# Minibinder replacements against a 2Fe-2S ferredoxin-type domain

The target was a 2Fe-2S ferredoxin-type domain-containing protein from Hymenobacteraceae.

Target sequence: MPNLVVQNLANRVVKVAQGQTLLKALQADYIDWMHACGAKGRCTTCRLVVVEGLQHFGPLTESEEKCRAKGRLNDNERLACQCTLTGGDAIGLVPEQTKLPHLTYTD

Starting binder sequence: SLFLRRLERRLRREFREIIRDVPDEDLRQEFRDHLEFMREVHDGRIPEPSLQIRRMMEAYARIFMREIREAAEALRRRRRQ

Structures and binding changes alike came from a prediction model's assessment of each variant's interface, not from measurement.

## Step 1: L4W and H34F

The binder replacements L4W and H34F ranked worse than the starting sequence, which remained the parent sequence. L4, in helix 1, had no lasting target contact, whereas H34, in helix 2, lay against target A36 and hydrogen-bonded to its backbone. Phenylalanine cannot make that bond, a possible cost, but the variant could not be placed reliably on the target.

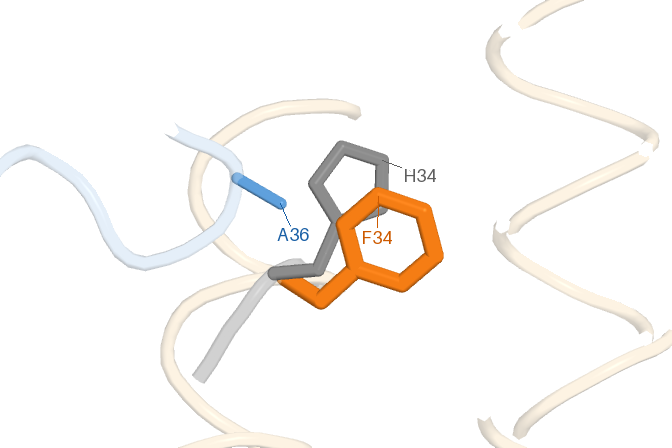
Binder H34F beside target A36, with the old side chain gray, the new one orange and the target blue. Throughout, dashed lines are the polar contacts of just the one model drawn; only those that persist from model to model count as bonds in the text.

## Step 2: E40K and A59Y

Together, E40K and A59Y were predicted to diminish binding. In helix 2, binder E40 had formed a salt bridge with target K40, and in helix 3, A59 had rested against target P101. Lysine may have introduced repulsion and tyrosine crowding, though no dependable pose emerged to check either idea.

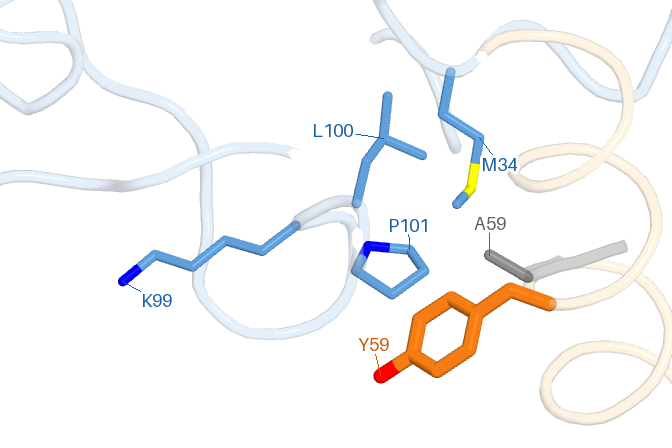
Binder A59Y near target M34, K99, L100 and P101.

## Step 3: F37I and Y60K

The variant with F37I and Y60K scored below the parent sequence. Binder F37, in helix 2, had covered target H35, C37 and G38, while Y60, in helix 3, had met target M34, A36 and T45. The new arrangement was uncertain, but removing both rings plausibly cost packing against these target loops.

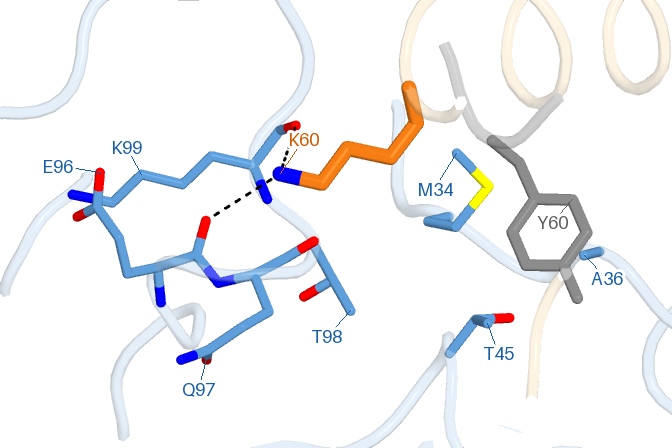
Binder Y60K among target M34, A36, T45 and E96 to K99.

## Step 4: E36R and A59K

E36R with A59K was computed to be unfavorable. Binder E36, in helix 2, had only grazed target K40, and A59 had touched target P101. Arginine may have been repelled by the target lysine, and a long, charged side chain may have fitted poorly beside proline. The modelled complex was too uncertain to tell.

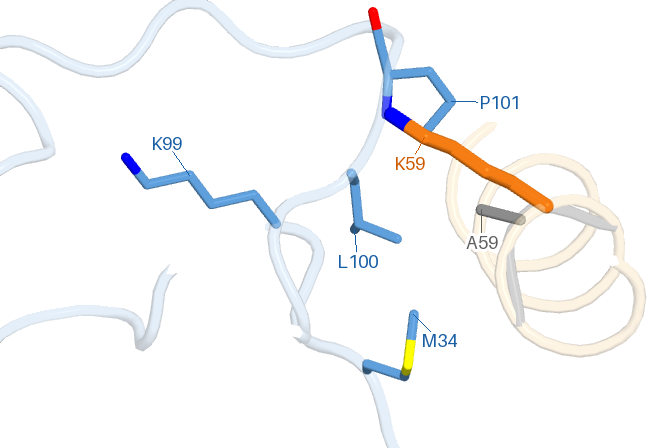
Binder A59K near target M34 and K99 to P101, with the variant overlaid on the earlier pose.

## Step 5: H34F and R55S

Pairing H34F with R55S came out behind in the prediction. Phenylalanine again removed the group that bonded to the backbone of target A36, and serine shortened a helix 3 side chain that had reached target H102. Either loss could have mattered, and the variant had no trustworthy pose.

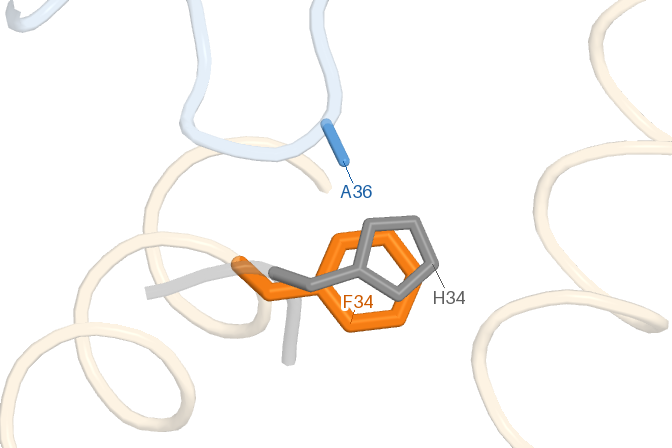
Binder H34F next to target A36.

## Step 6: H34L and Q52H

H34L and Q52H together ranked worse. Like phenylalanine, leucine offered no side-chain hydrogen bond to target A36. Binder Q52, in helix 3, had leaned against target D32, but whether the stiffer histidine could do so was unclear because the binder's placement was unresolved.

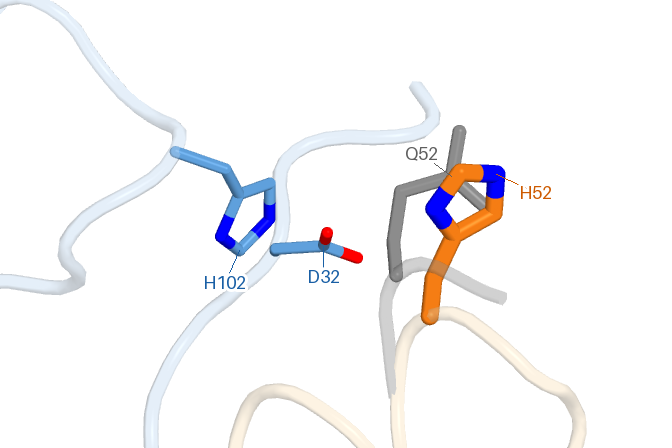
Binder Q52H near target D32 and H102.

## Step 7: Q29R and S50R

Q29R and S50R were predicted to boost binding greatly, and both entered the parent sequence. In helix 2, Q29 had lacked a steady partner, whereas R29 lay against target R42. Arginines can stack despite their like charges. Binder position 50, in a loop, made no persistent contact before or after.

The pose also shifted. Binder E30 gained contact with target R42, and D33 moved its packing from target R42 to K40. Binder E36 took over from E40 in the salt bridge to target K40, and F37 lost contact with target C37. The gain may have reflected this wider rearrangement and could not be assigned to either replacement alone.

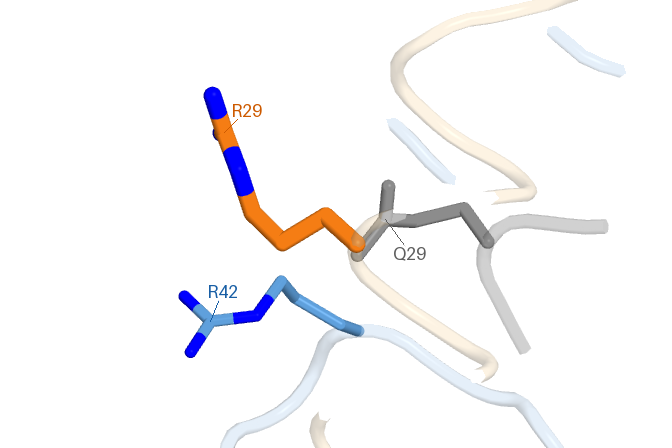
Binder Q29R beside target R42.

## Step 8: F37S and F64I

F37S with F64I scored below the new parent sequence. Binder F37 had spanned target H35, A36 and G38; serine still touched A36 and hydrogen-bonded to the H35 backbone. In helix 3, I64 met target A36 as F64 had. Binder H34 gained packing on target A36 and C37, but R66 lost its bond to the backbone of target Q97. The new contacts apparently did not make up for two lost rings.

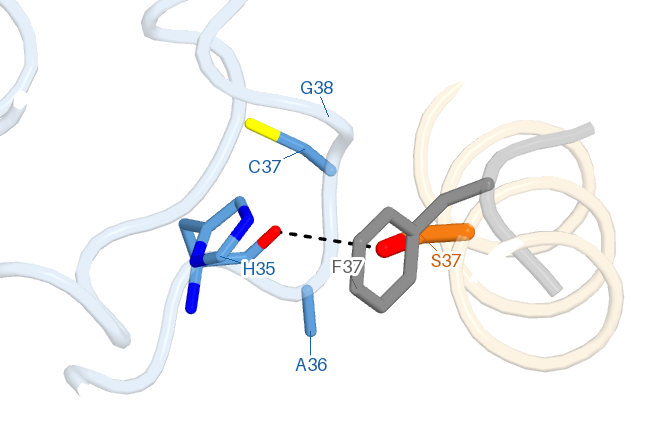
Binder F37S against target H35 to G38.

## Step 9: D33F and F37N

D33F and F37N came out far behind in the prediction. Binder D33, in helix 2, had formed salt bridges with target K40 and R42, while phenylalanine merely lay against R42. N37 touched target C37 instead of H35, A36 and G38. Binder R29 and E30 also lost their packing against target R42, and E36 its bridge to target K40, suggesting broad disruption at this basic patch.

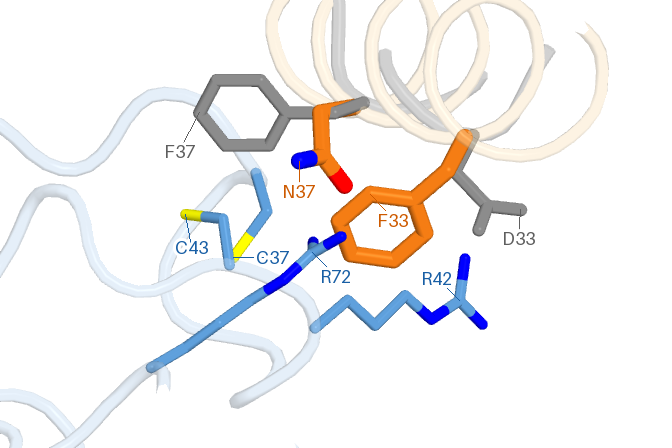
Binder F37N and D33F near target C37, R42, C43 and R72, with the old binder overlaid on the new pose.

## Step 10: L27Y and F37Y

L27Y plus F37Y was computed to be strongly unfavorable. Binder position 27, in helix 2, only brushed target R72 with either side chain. Y37 kept the phenylalanine's partners, added target C37 and hydrogen-bonded to target H35. These contacts did not explain the drop.

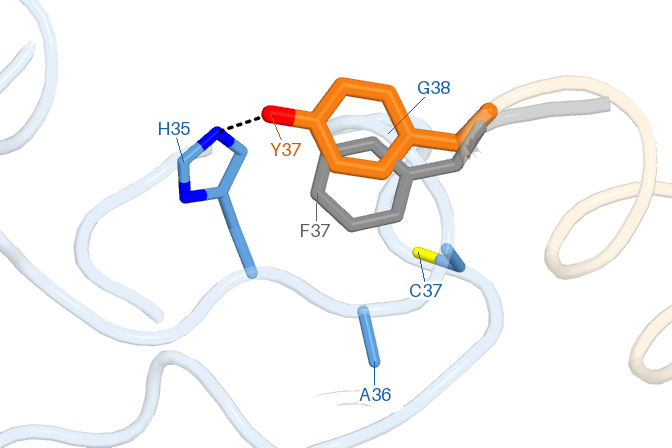
Binder F37Y alongside target H35 to G38.

## Step 11: H34F and A74E

The combination of H34F and A74E ranked worse. Binder F34 rested against target A36 without histidine's backbone bond, and E74, in helix 3, skimmed target K70 where alanine had had no regular partner. Binder R78 gained a bond to the backbone of target A69, but E67 lost one to target T44, and E48 approached the like-charged target D32. Lost bonds and repulsion may have outweighed the addition.

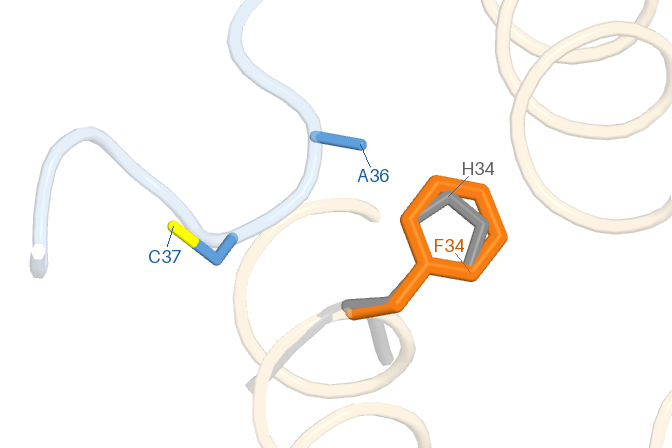
Binder H34F near target A36 and C37.

## Step 12: D33E and F37M

D33E and F37M were predicted to diminish binding sharply. The longer E33 kept the salt bridge to target R42 but lost the one to K40, along with contact to target C37. M37 retained target A36 and G38 but not H35. Preserving charge and hydrophobicity seemed insufficient when reach and shape changed.

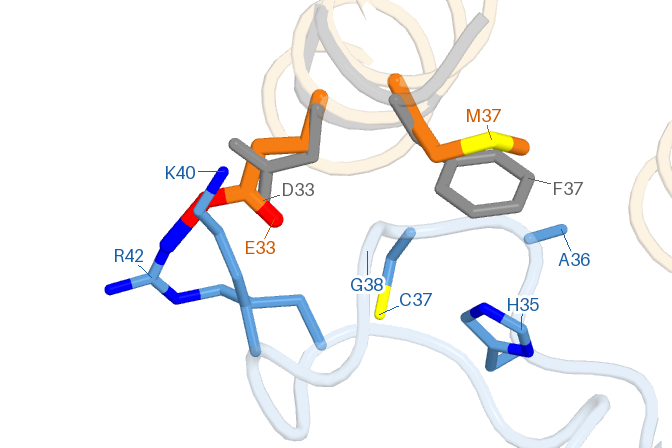
Binder D33E and F37M with target H35 to G38, K40 and R42.

## Step 13: R5E and H34F

With R5E and H34F, the binder scored below the parent sequence. Position 5, in helix 1, had no stable target contact in either form. F34 again traded the bond to target A36 for packing. As in step 11, binder D33 lost packing against target K40 and E67 lost its bond to target T44. The repetition pointed toward H34F, although it was never tested alone.

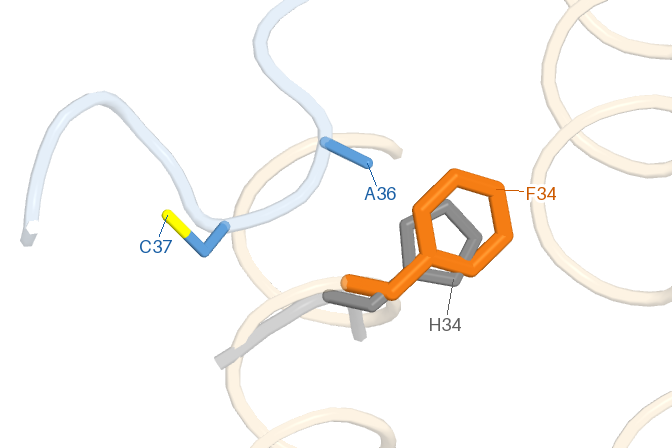
Binder H34F with target A36 and C37.

## Step 14: H34F and E67Q

H34F combined with E67Q ranked far worse. Binder E67, in helix 3, had hydrogen-bonded to target T44, touched T45 and formed a salt bridge with R47. Glutamine kept these partners but offered R47 only a hydrogen bond. F34 again lacked the bond to target A36, and E36 lost its bridge to target K40. The steeper fall than in steps 11 and 13 suggested that the charge at position 67 mattered.

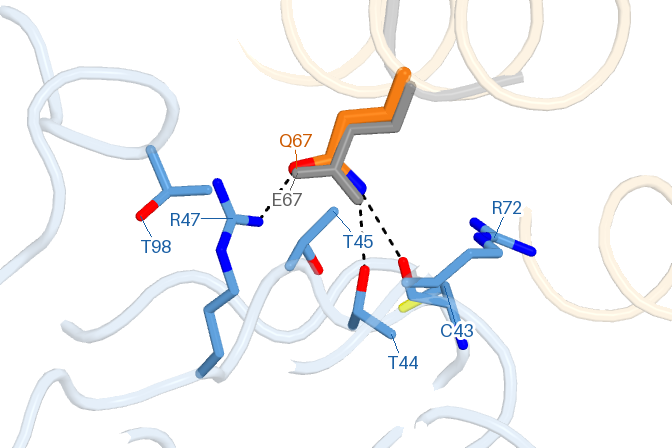
Binder E67Q among target residues including T44, T45 and R47.

## Step 15: I63H and F64Y

The helix 3 replacements I63H and F64Y scored far below the parent sequence. I63 had nestled against target M34 and T98; histidine kept M34, lost T98 and bonded to the backbone of target Q97. Y64 preserved the contact with target A36. Partly burying new polar groups may have cost more than the added bond returned.

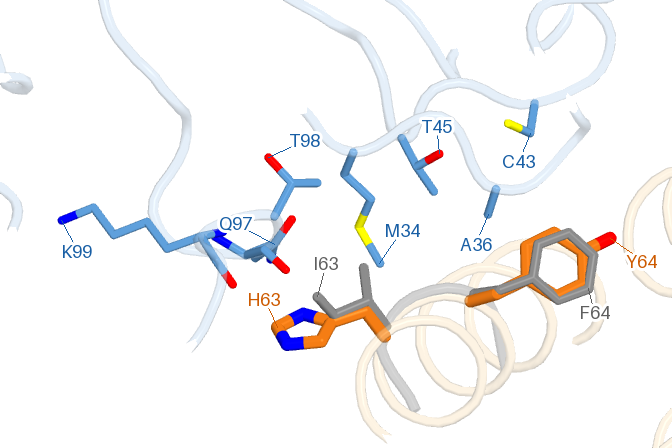
Binder I63H and F64Y near target residues including M34, A36, Q97 and T98.

## Step 16: Q52E and A74L

Q52E and A74L came out ahead in the prediction, and both were carried into the parent sequence. Binder Q52 no longer had a consistent target contact, and glutamate gained none. L74 reached target G71, which alanine had not, and nearby R78 gained a bond to the backbone of target A69. Leucine plausibly helped by covering the exposed backbone at glycine, though a contribution from Q52E could not be excluded.

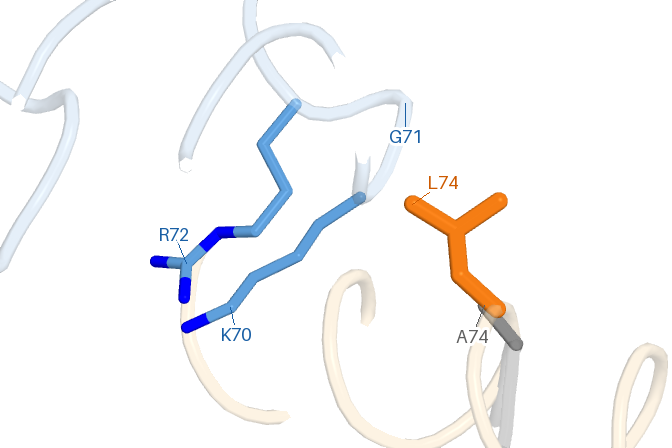
Binder A74L beside target K70, G71 and R72.

## Step 17: I63Y and R78E

I63Y with R78E was computed to be highly unfavorable. Y63 still met target M34 but exchanged T98 for Q97, whose backbone bond to binder R66 disappeared. Near the end of helix 3, R78 had bonded to the backbones of target A69 and K70, whereas E78 found no lasting partner. Glutamate cannot donate hydrogen bonds to carbonyls, and tyrosine may have displaced R66, so both replacements were plausible causes.

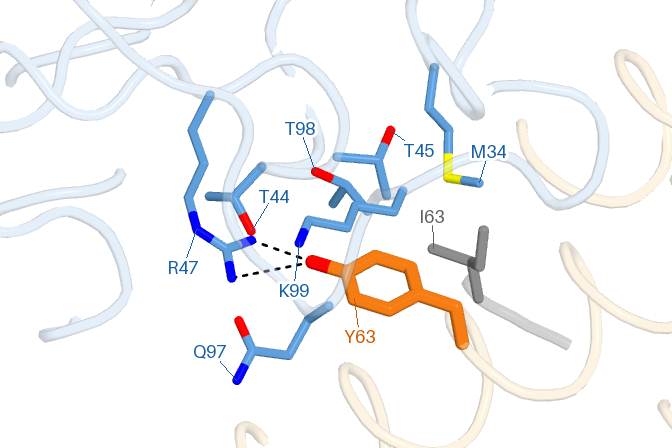
Binder I63Y among target residues including M34, Q97 and T98.

## Step 18: Y60N and F64K

Y60N and F64K ranked far worse than the parent sequence. Binder Y60 had lain against target M34 and L100, and F64 against target A36. The variant yielded no reliable pose. A small amide and a charged lysine were probably poor substitutes for rings on this nonpolar surface.

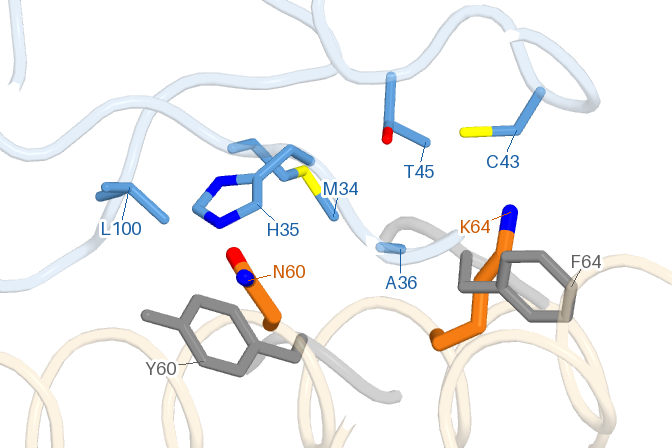
Binder Y60N and F64K near target residues including M34, A36 and L100.

## The resulting design

The best design came from step 16 and carried Q29R, S50R, Q52E and A74L. It ranked far better than the start, and its interface was predicted with confidence.

Final binder sequence: SLFLRRLERRLRREFREIIRDVPDEDLRREFRDHLEFMREVHDGRIPEPRLEIRRMMEAYARIFMREIREAAELLRRRRRQ

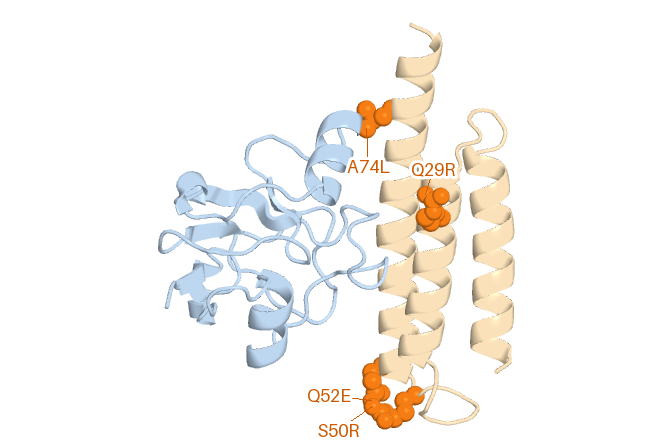
The whole final complex, with the target pale blue, the binder pale orange and side chains that differ from the start as orange spheres.

## What the predictions favored

Binder helices 2 and 3 carried the interface. Because replacements came in pairs, the preferences at single positions remained inferences.

On helix 2, the predictions favored acids facing basic target residues, notably the short D33 bridging target K40 and R42, with binder R29 alongside. Binder D26 and E30, never varied, paired with target K70 and R72. The target loop from H35 to G38 was best served by a hydrogen-bonding histidine at binder position 34 and phenylalanine at 37.

On helix 3, they favored a small A59 against target P101 and hydrophobic Y60, I63 and F64 over target M34, A36, T98 and L100. Farther along, they favored acidic E67 opposite target R47, nonpolar L74 on target G71, and arginines at 66 and 78 donating bonds to the target backbone.

The predictions argued against nonpolar replacements at binder positions 33 and 34, lengthening the acid at 33, any tested substitute for F37, and bulk at 59. They also disfavored added polarity at 60, 63 and 64, and neutralizing E67 or reversing the charge of R78. Extra hydrogen bonds alone did not ensure better predicted binding.